# Stepwise mutation of a nanobody against a MoaB/Mog domain-containing protein

Target, a MoaB/Mog domain-containing protein from Pseudomonadota: MAVPKIGLIVVGDEILSGLRQDKHIPAVIERLTARGLHLSWVQMVGDDREFLTDTLRRSFASDHIVLSCGGIGGTPDDHTRQAAAQALGLPIVRHEGAVDLIRQRCEESGQPLDEFRLRMADFPAGASLIPNPYNRIAGFTVGQHHFVPGFPVMAWPMIEWVLDTLYPQFHHQELEYKKALLLFNTPEARITPVMEQLEAAYPDCRLYSLPSVGDNKMARHIELGVKARGGADKKEVVSQAFVELLKILETMQCKVELLV

Starting nanobody (VHH, 121 residues): QVQLVESGGGMVQPGGSLRLSCAASGFTFSSNFMHWVRRAPGKGPEWVSTIFPNGRFTSYADSVEGRFTISRDNAKNTLYLQMNSLKPEDTALYYCAKNMFGPDDGTKAYWGQGTQVTVSS

This is the structural model for those sequences.
Amino acid sequence: MAVPKIGLIVVGDEILSGLRQDKHIPAVIERLTARGLHLSWVQMVGDDREFLTDTLRRSFASDHIVLSCGGIGGTPDDHTRQAAAQALGLPIVRHEGAVDLIRQRCEESGQPLDEFRLRMADFPAGASLIPNPYNRIAGFTVGQHHFVPGFPVMAWPMIEWVLDTLYPQFHHQELEYKKALLLFNTPEARITPVMEQLEAAYPDCRLYSLPSVGDNKMARHIELGVKARGGADKKEVVSQAFVELLKILETMQCKVELLV
Amino acid sequence: QVQLVESGGGMVQPGGSLRLSCAASGFTFSSNFMHWVRRAPGKGPEWVSTIFPNGRFTSYADSVEGRFTISRDNAKNTLYLQMNSLKPEDTALYYCAKNMFGPDDGTKAYWGQGTQVTVSS
């Protein structure tokens, strides 16, 4: 069964200004890879409500699974709830289940249940909750879009919950298969026609080229490989295309070294 | 210009069913979220249901979930609301909406004229 594309939106001026390094991209890749999934795209956006609304309009129009980190707190710079509602054409409404969770948190912590905290229960109409084991301040889901806080300690467990609870059917359904070699003393221009020929002959595969300048242990070379993503049938297709690649390179008298 | 024309309302007994339709024109229907909104006598507008542009995701107000089904036909630019197990509190003027707020920057909602649903014995 086809796995939807998975995207990540990272929200915050602090990321775009360099005040904080983004940690979400590698962490999300790790969590997806552990489940046999892969990340198809990333967008980093600032706290500009209009731009975020336009971004979400485009992603809501797709069938992608989208994870969004940041912008769901209670400060004036937090626009993600409003941007999502505006992109959908829906009002923001106070979610009774989320209010109950905030009330419980306030009782446990001794903090007052004030309007600032209650605003964190305001979501687009029809949203469902993503539980937050750290502080009970829920994220929200609309369709296949999942909105979590920007703090790693909250965001990453909440993303794991989303992947494990809502999408277990896609785990390990598409894997990447690849085979590669090292190519020496050969300019990229000479191999480009070969790569194009093989991609035409094997439309399920992609050829890739990773040049290296070399060092005192290994001469300048290109890692040249064949890859495909999909079900187990892609393993044989990659092997077939790689055998043909080897034959062509031998006919061209190229110096190659197989990668194990 | 955006035009939304609702039809299919009428009188039914409690427990009955109705199917509402909305013919849309003047915008790219298949690119837009579509909504049903209702206005009961003496009350303000109440969001009922939303369907995504591709038709794959839907959401419902708690009061109608499990009883109402929203659907769309993008080839015919038509929105539907199947209403089952109707109750007297479902009595309202039902509107098809492009959004409950104005487009992007406006405050104007894009609604039709509505179709009356009356549930009584």

The site on the target comprised helical residues Phe60, Ala61 and Gln86 to Leu88, strand residue Val142, and loop residues Ser62, Asp63, Gly89 to Pro91, Ala125, Gly126, Gly143 and Gln144. All structures and binding outcomes were computer predictions, and none was measured.

Each step mutated the parent sequence, meaning the best design up to that point. Numbering is sequential along each chain and follows no antibody scheme.

## Step 1: H35Y, N99Q, M100L

Binder His35 in CDR1 hydrogen-bonded to the target's Leu88 backbone and lay against Leu90. In CDR3, Asn99 touched target Gly89, while Met100 shared a backbone hydrogen bond with Gly89 and touched Pro91. Predicted binding was far weaker after the three mutations. No reliable complex emerged, and no single mutation could be blamed.

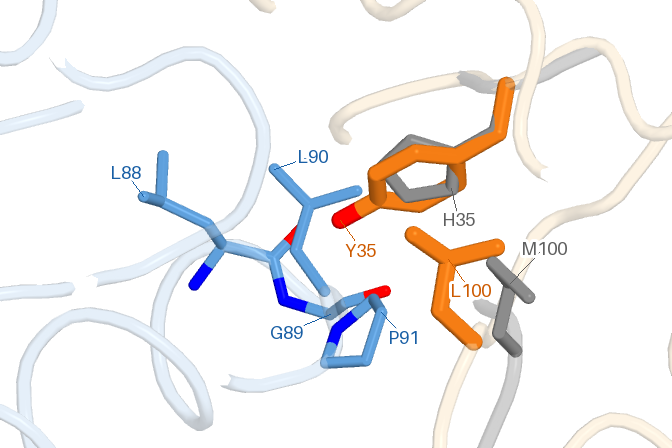
H35Y and M100L overlaid on the parent pose near target Leu88 to Pro91, with old side chains gray, new ones orange and target residues blue. These views use one predicted model apiece and draw its polar contacts as dashes; the description keeps to bonds found in a majority of the models.

## Step 2: R56L, F101Y

Arg56 in CDR2 grazed target Asp63, and Phe101 in CDR3 rested on target Pro91. The variant scored above the parent sequence and replaced it. Leu56 stayed peripheral, but Tyr101 hydrogen-bonded to target Arg49, paired backbones with Gly89 and contacted Ala85, Gln86, Leu90 and Pro91. Binder Asp105 also reached target Gln86. Tyrosine adds a hydrogen-bonding hydroxyl to the ring, a plausible source of the gain, although F101Y was not tested alone.

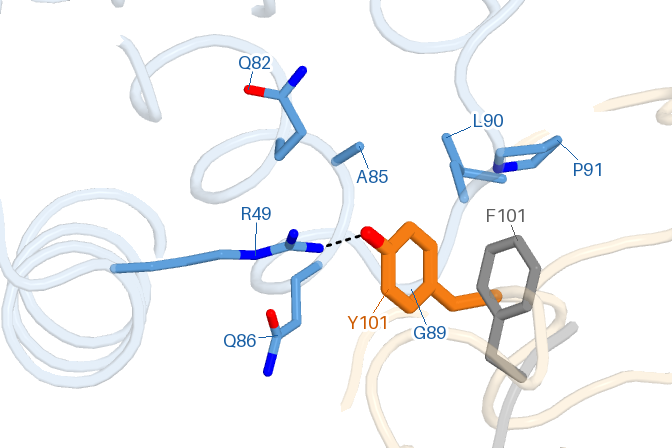
F101Y among target Arg49, Ala85, Gln86 and Gly89 to Pro91.

## Step 3: F52N, M100I

Phe52 in CDR2 covered target Phe60 and Leu88, and binder Met100 met target Gly89 and Pro91. The variant was predicted to bind far worse and could not be placed with confidence. Removing the ring may have uncovered a hydrophobic patch, while β-branched isoleucine may have strained the CDR3 backbone.

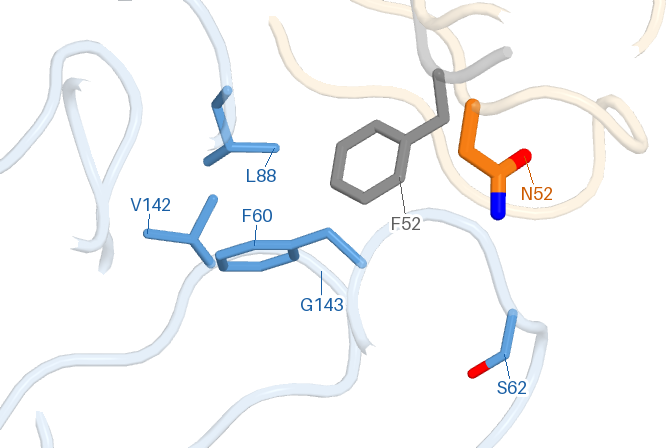
F52N beside target Phe60, Ser62 and Leu88.

## Step 4: F57Y, Y101F

Phe57 in CDR2 lay over target Gly143 and Gln144, and binder Tyr101 bonded to target Arg49 and Gly89. Predicted binding was weaker. Tyr57 touched only Gly143 and Phe101 only Pro91, although binder Pro103 gained target Gln86. The lost hydrogen bonds were consistent with a benefit from tyrosine at 101, but F57Y may have shared the cost.

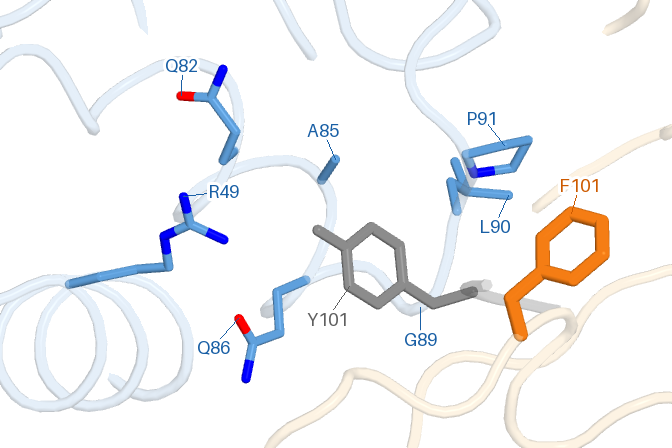
Y101F near target Arg49, Gln86, Gly89 and Pro91.

## Step 5: F33I, H35V, T50M

Phe33 in CDR1 contacted target Phe60 and Leu88. Binder His35 bonded to the Leu88 backbone and, like Thr50 in CDR2, touched target Leu90. This combination scored below the parent sequence. Ile33 kept only Leu88, Val35 hardly reached Leu90, and Met50 stayed against it. Binder Ser59 gained a bond to the target's Gly126 backbone, but binder Trp47 and Tyr101 lost some packing. Valine's side chain cannot replace the histidine's hydrogen bond, which probably contributed.

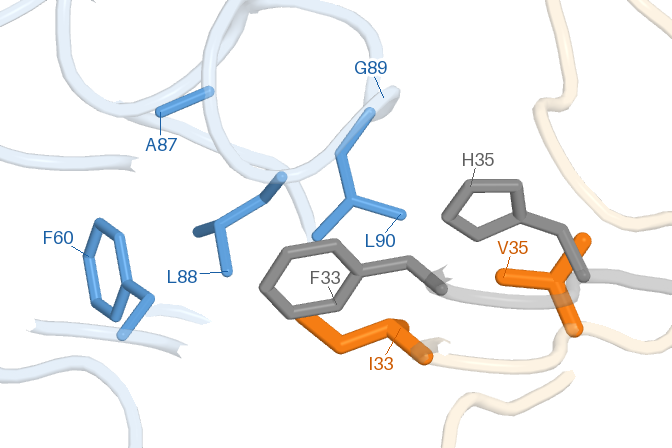
F33I and H35V facing target Phe60, Leu88 and Leu90.

## Step 6: F57W, D105P

Binder Phe57 sat on target Gly143 and Gln144, and Asp105 in CDR3 met target Gln86. The mutations left predicted binding far weaker, with no dependable pose. Proline may have distorted CDR3, or tryptophan may have lacked room beside binder Phe52.

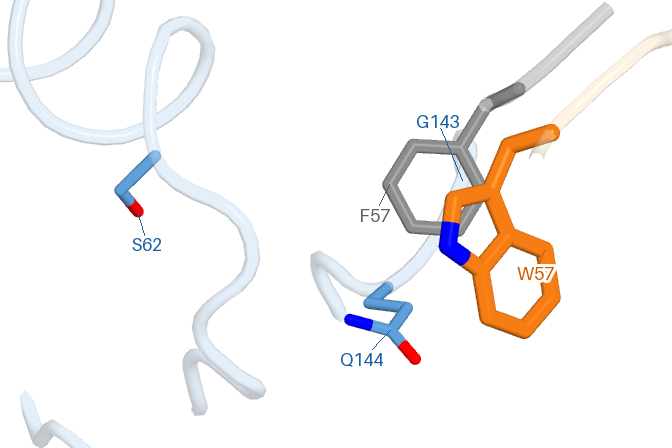
F57W near target Ser62, Gly143 and Gln144.

## Step 7: F33H, T50F, S59Q

Binder Phe33 touched target Phe60 and Leu88, while CDR2 residues Thr50 and Ser59 respectively met target Leu90 and skimmed Gly126. The variant scored far below the parent sequence, and its placement was uncertain. Polar histidine may have suited the hydrophobic patch poorly, and a ring at 50 may have crowded Leu90.

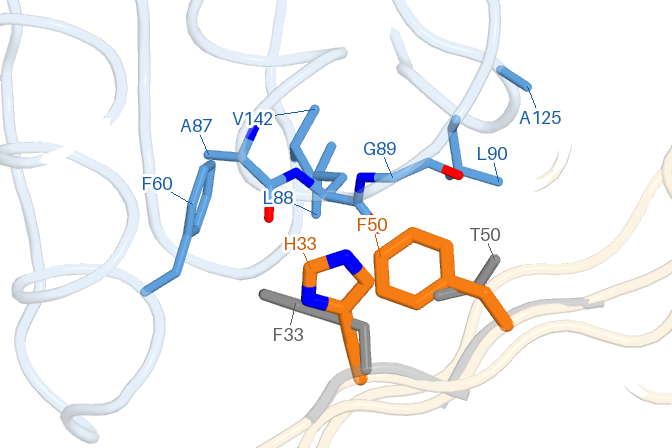
F33H and T50F overlaid on the parent pose near target Phe60, Leu88 and Leu90.

## Step 8: F33I, F57L

Binder Phe33 leaned on target Phe60 and Leu88, and binder Phe57 on target Gly143 and Gln144. The variant was predicted to bind better and became the parent sequence. Ile33 and Leu57 kept the same partners, while binder Tyr101 lost packing against target Gln86 and Gly89. Smaller aliphatic side chains apparently sufficed, but the contacts did not explain the gain.

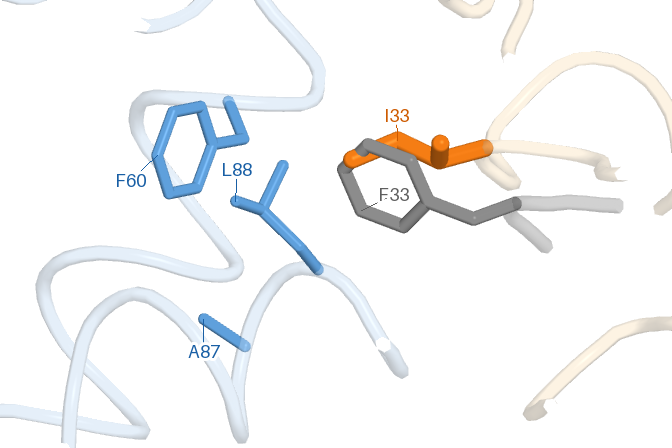
F33I against target Phe60, Ala87 and Leu88.

## Step 9: L57W, M100L

Binder Leu57 contacted target Gly143 and Gln144, and binder Met100 lay along target Gly89 and Pro91. Predicted binding was much weaker, and no credible complex formed. As in step 6, tryptophan may have competed for space with binder Phe52, though branched leucine at 100 could also have fitted poorly.

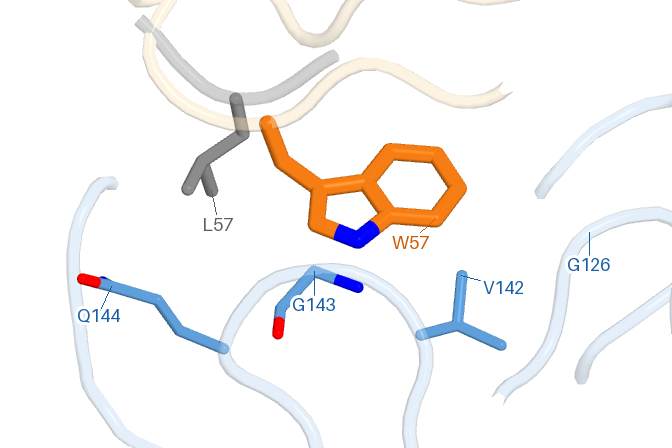
L57W beside target Val142, Gly143 and Gln144.

## Step 10: F52L, N54T, T107L

Binder Phe52 now spanned target Phe60, Leu88, Val142 and Gly143. Asn54 in CDR2 brushed target Asp63, and Thr107 in CDR3 had no consistent partner. The mutant scored far below the parent sequence and had no settled pose. F52L was the likeliest cause, since leucine would fill less of that hydrophobic surface and the other positions were peripheral.

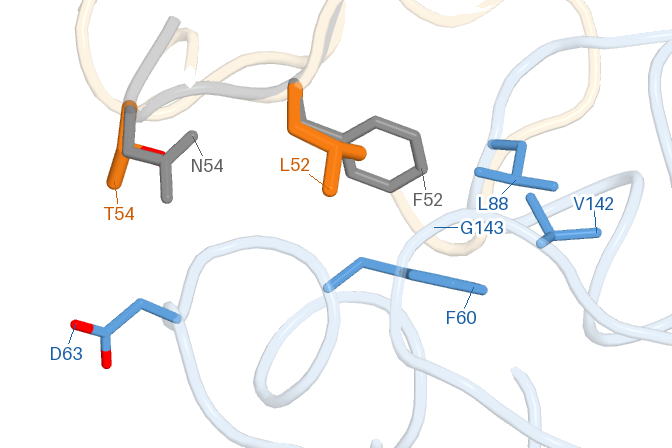
F52L and N54T overlaid on the parent pose near target Phe60, Asp63, Leu88 and Val142.

## Step 11: H35Y, L57Y

Binder His35 engaged target Leu88 and Leu90, and binder Leu57 covered target Gly143 and Gln144. With both tyrosines, the nanobody was predicted to bind far worse, and its contacts could not be assigned. H35Y had also appeared in step 1, suggesting that the longer ring could not reproduce histidine's bond to the target backbone.

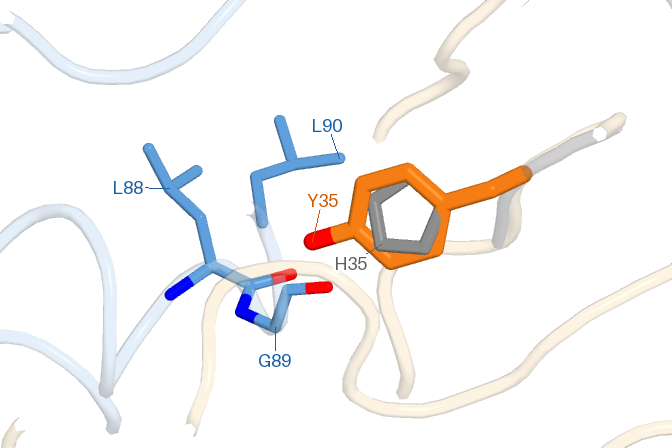
H35Y overlaid on the parent pose beside target Leu88, Gly89 and Leu90.

## Step 12: F52L, P53K

In CDR2, Phe52 occupied the patch around target Phe60 and Leu88, and Pro53 touched target Ala61. Predicted binding was far weaker, without a trustworthy pose. This second loss involving F52L again implicated leucine, although removing proline may also have loosened the loop.

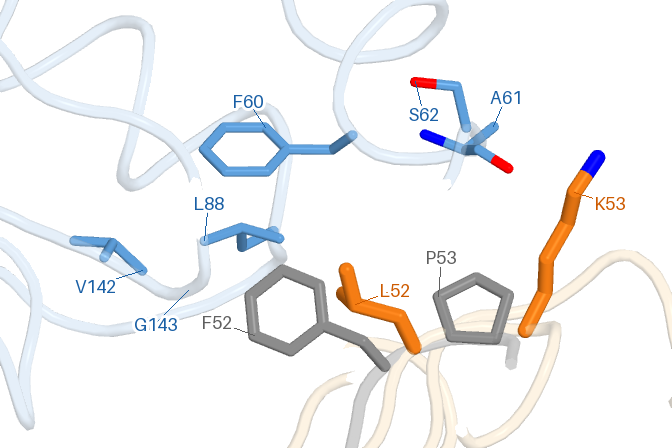
F52L and P53K near target Phe60, Ala61 and Leu88.

## Step 13: I33Y, T50I, D105G

Binder Ile33 contacted target Phe60 and Leu88. Binder Thr50 by now only grazed target Leu90, and binder Asp105 had no stable contact. The variant scored far below the parent sequence and was not reliably positioned. Added bulk at 33 and 50, or a more flexible CDR3, could have been responsible.

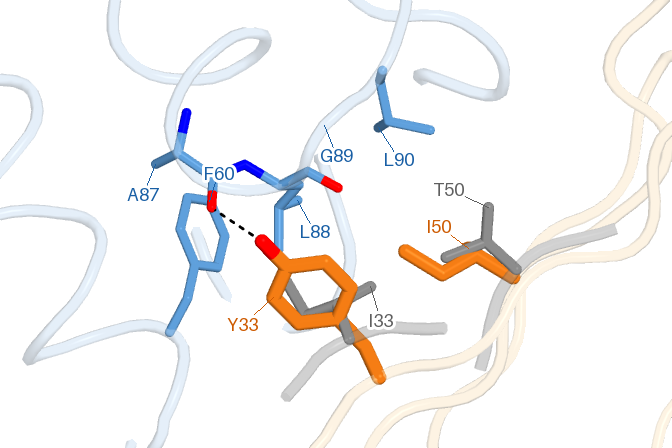
I33Y and T50I facing target Phe60, Leu88 and Leu90.

## Step 14: F52N, L56G, L57W

Within CDR2, Phe52 contacted target Phe60, Leu88, Val142 and Gly143. Binder Leu56 had no steady partner, and its neighbor Leu57 touched target Gly143 and Gln144. Predicted binding was stronger, and all three mutations entered the parent sequence.

Asn52 hydrogen-bonded to the backbone of target Phe60 and Ser62. Trp57 also bonded to the Phe60 backbone and lay against Phe60, Leu88, Gly143 and Gln144. Gly56 skimmed target Asp63, and binder Ile33 lost Phe60. F52N and Trp57 had each accompanied large losses when introduced apart, so they probably depended on one another: the smaller asparagine made room, and the indole took over the hydrophobic patch. Glycine may have helped the loop adjust, but no mutation was isolated.

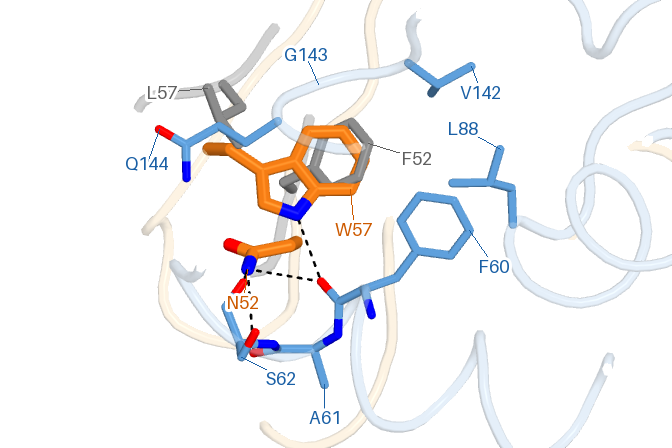
L57W and F52N among target Phe60, Ser62, Leu88, Gly143 and Gln144.

## Step 15: M100H, D105N

Binder Met100 paired backbones with target Gly89 and touched Leu90 and Pro91, while binder Asp105 lacked a regular contact. The variant was predicted to bind worse. His100 kept methionine's contacts and Asn105 reached target Gln86, but binder Asn99 lost Gly89. Flexible, nonpolar methionine may have suited Leu90 and Pro91 better than a polar ring did.

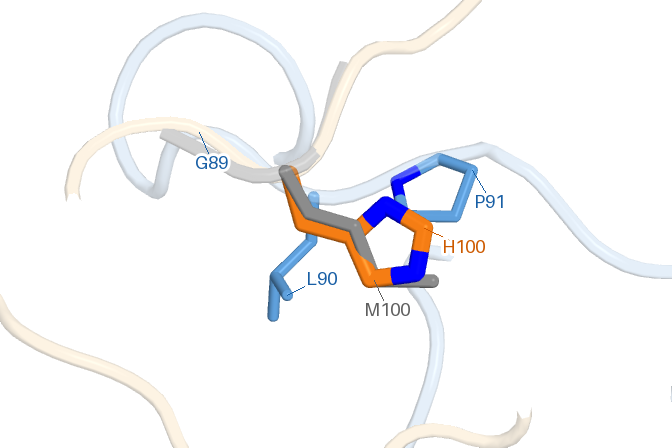
M100H along target Gly89, Leu90 and Pro91.

## Step 16: H35S, Y101E

Binder His35 bonded to the target's Leu88 backbone and touched Leu90, while binder Tyr101 by now contacted only target Pro91. Predicted binding was far weaker. Ser35 lost the hydrogen bond and scarcely reached Leu90, and Glu101 remained on Pro91. Serine was probably too short, and a charged carboxylate is a poor substitute for an aromatic ring against proline.

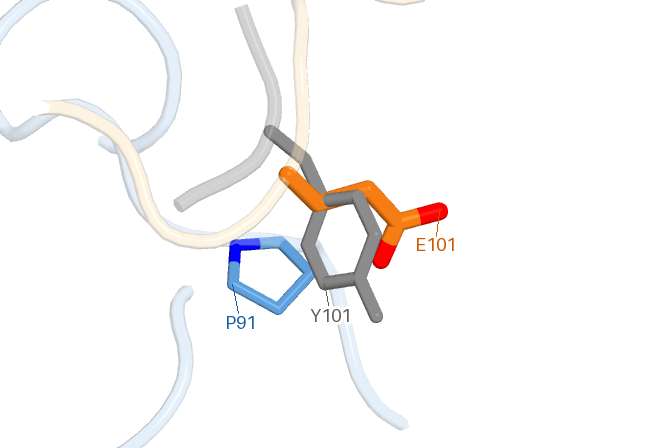
Y101E beside target Pro91.

## Final design: F33I, F52N, R56G, F57W, F101Y

The best design came from step 14 and also carried F101Y from step 2 and F33I from step 8. It was predicted to bind far better than the starting nanobody, with a confidently modelled interface.

Final sequence: QVQLVESGGGMVQPGGSLRLSCAASGFTFSSNIMHWVRRAPGKGPEWVSTINPNGGWTSYADSVEGRFTISRDNAKNTLYLQMNSLKPEDTALYYCAKNMYGPDDGTKAYWGQGTQVTVSS

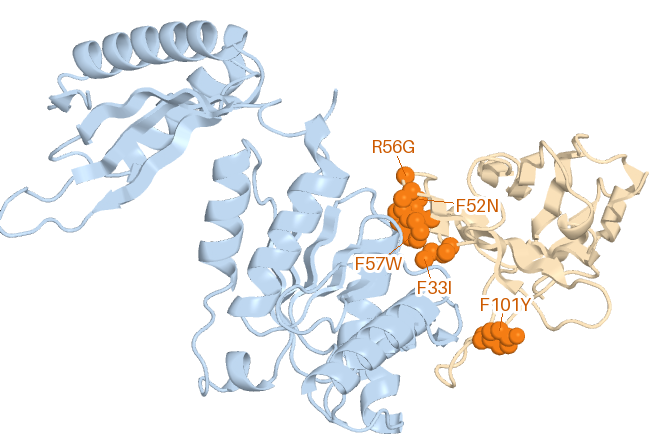
The final complex, with the target pale blue, the binder pale orange and side chains that differ from the start as orange spheres.

## What the predictions favored

The predictions favored hydrophobic cover for target Phe60, Leu88, Leu90 and Pro91, together with hydrogen bonds to the nearby target backbone. Because every step combined mutations, preferences at single positions remained inferences.

In CDR1, the favored residues were a compact hydrophobic Ile33 on target Leu88 and His35 bonded to that residue's backbone. Framework Trp47, never mutated, covered target Leu90, Ala125 and Gly126. CDR2 did best with a small polar Asn52 paired with a large aromatic Trp57, alongside Pro53 and Gly56. CDR3 did best with flexible, nonpolar Met100 along target Gly89 to Pro91 and aromatic Tyr101 on Pro91.

Changes to avoid in the binder included the tested replacements of His35 and Met100, larger residues at 50, histidine or tyrosine at 33, leucine at 52, tyrosine at 57 and glutamate at 101. Asn52 and Trp57 were favored only together, so a mutation that accompanied a predicted loss could still be useful once its neighbors changed.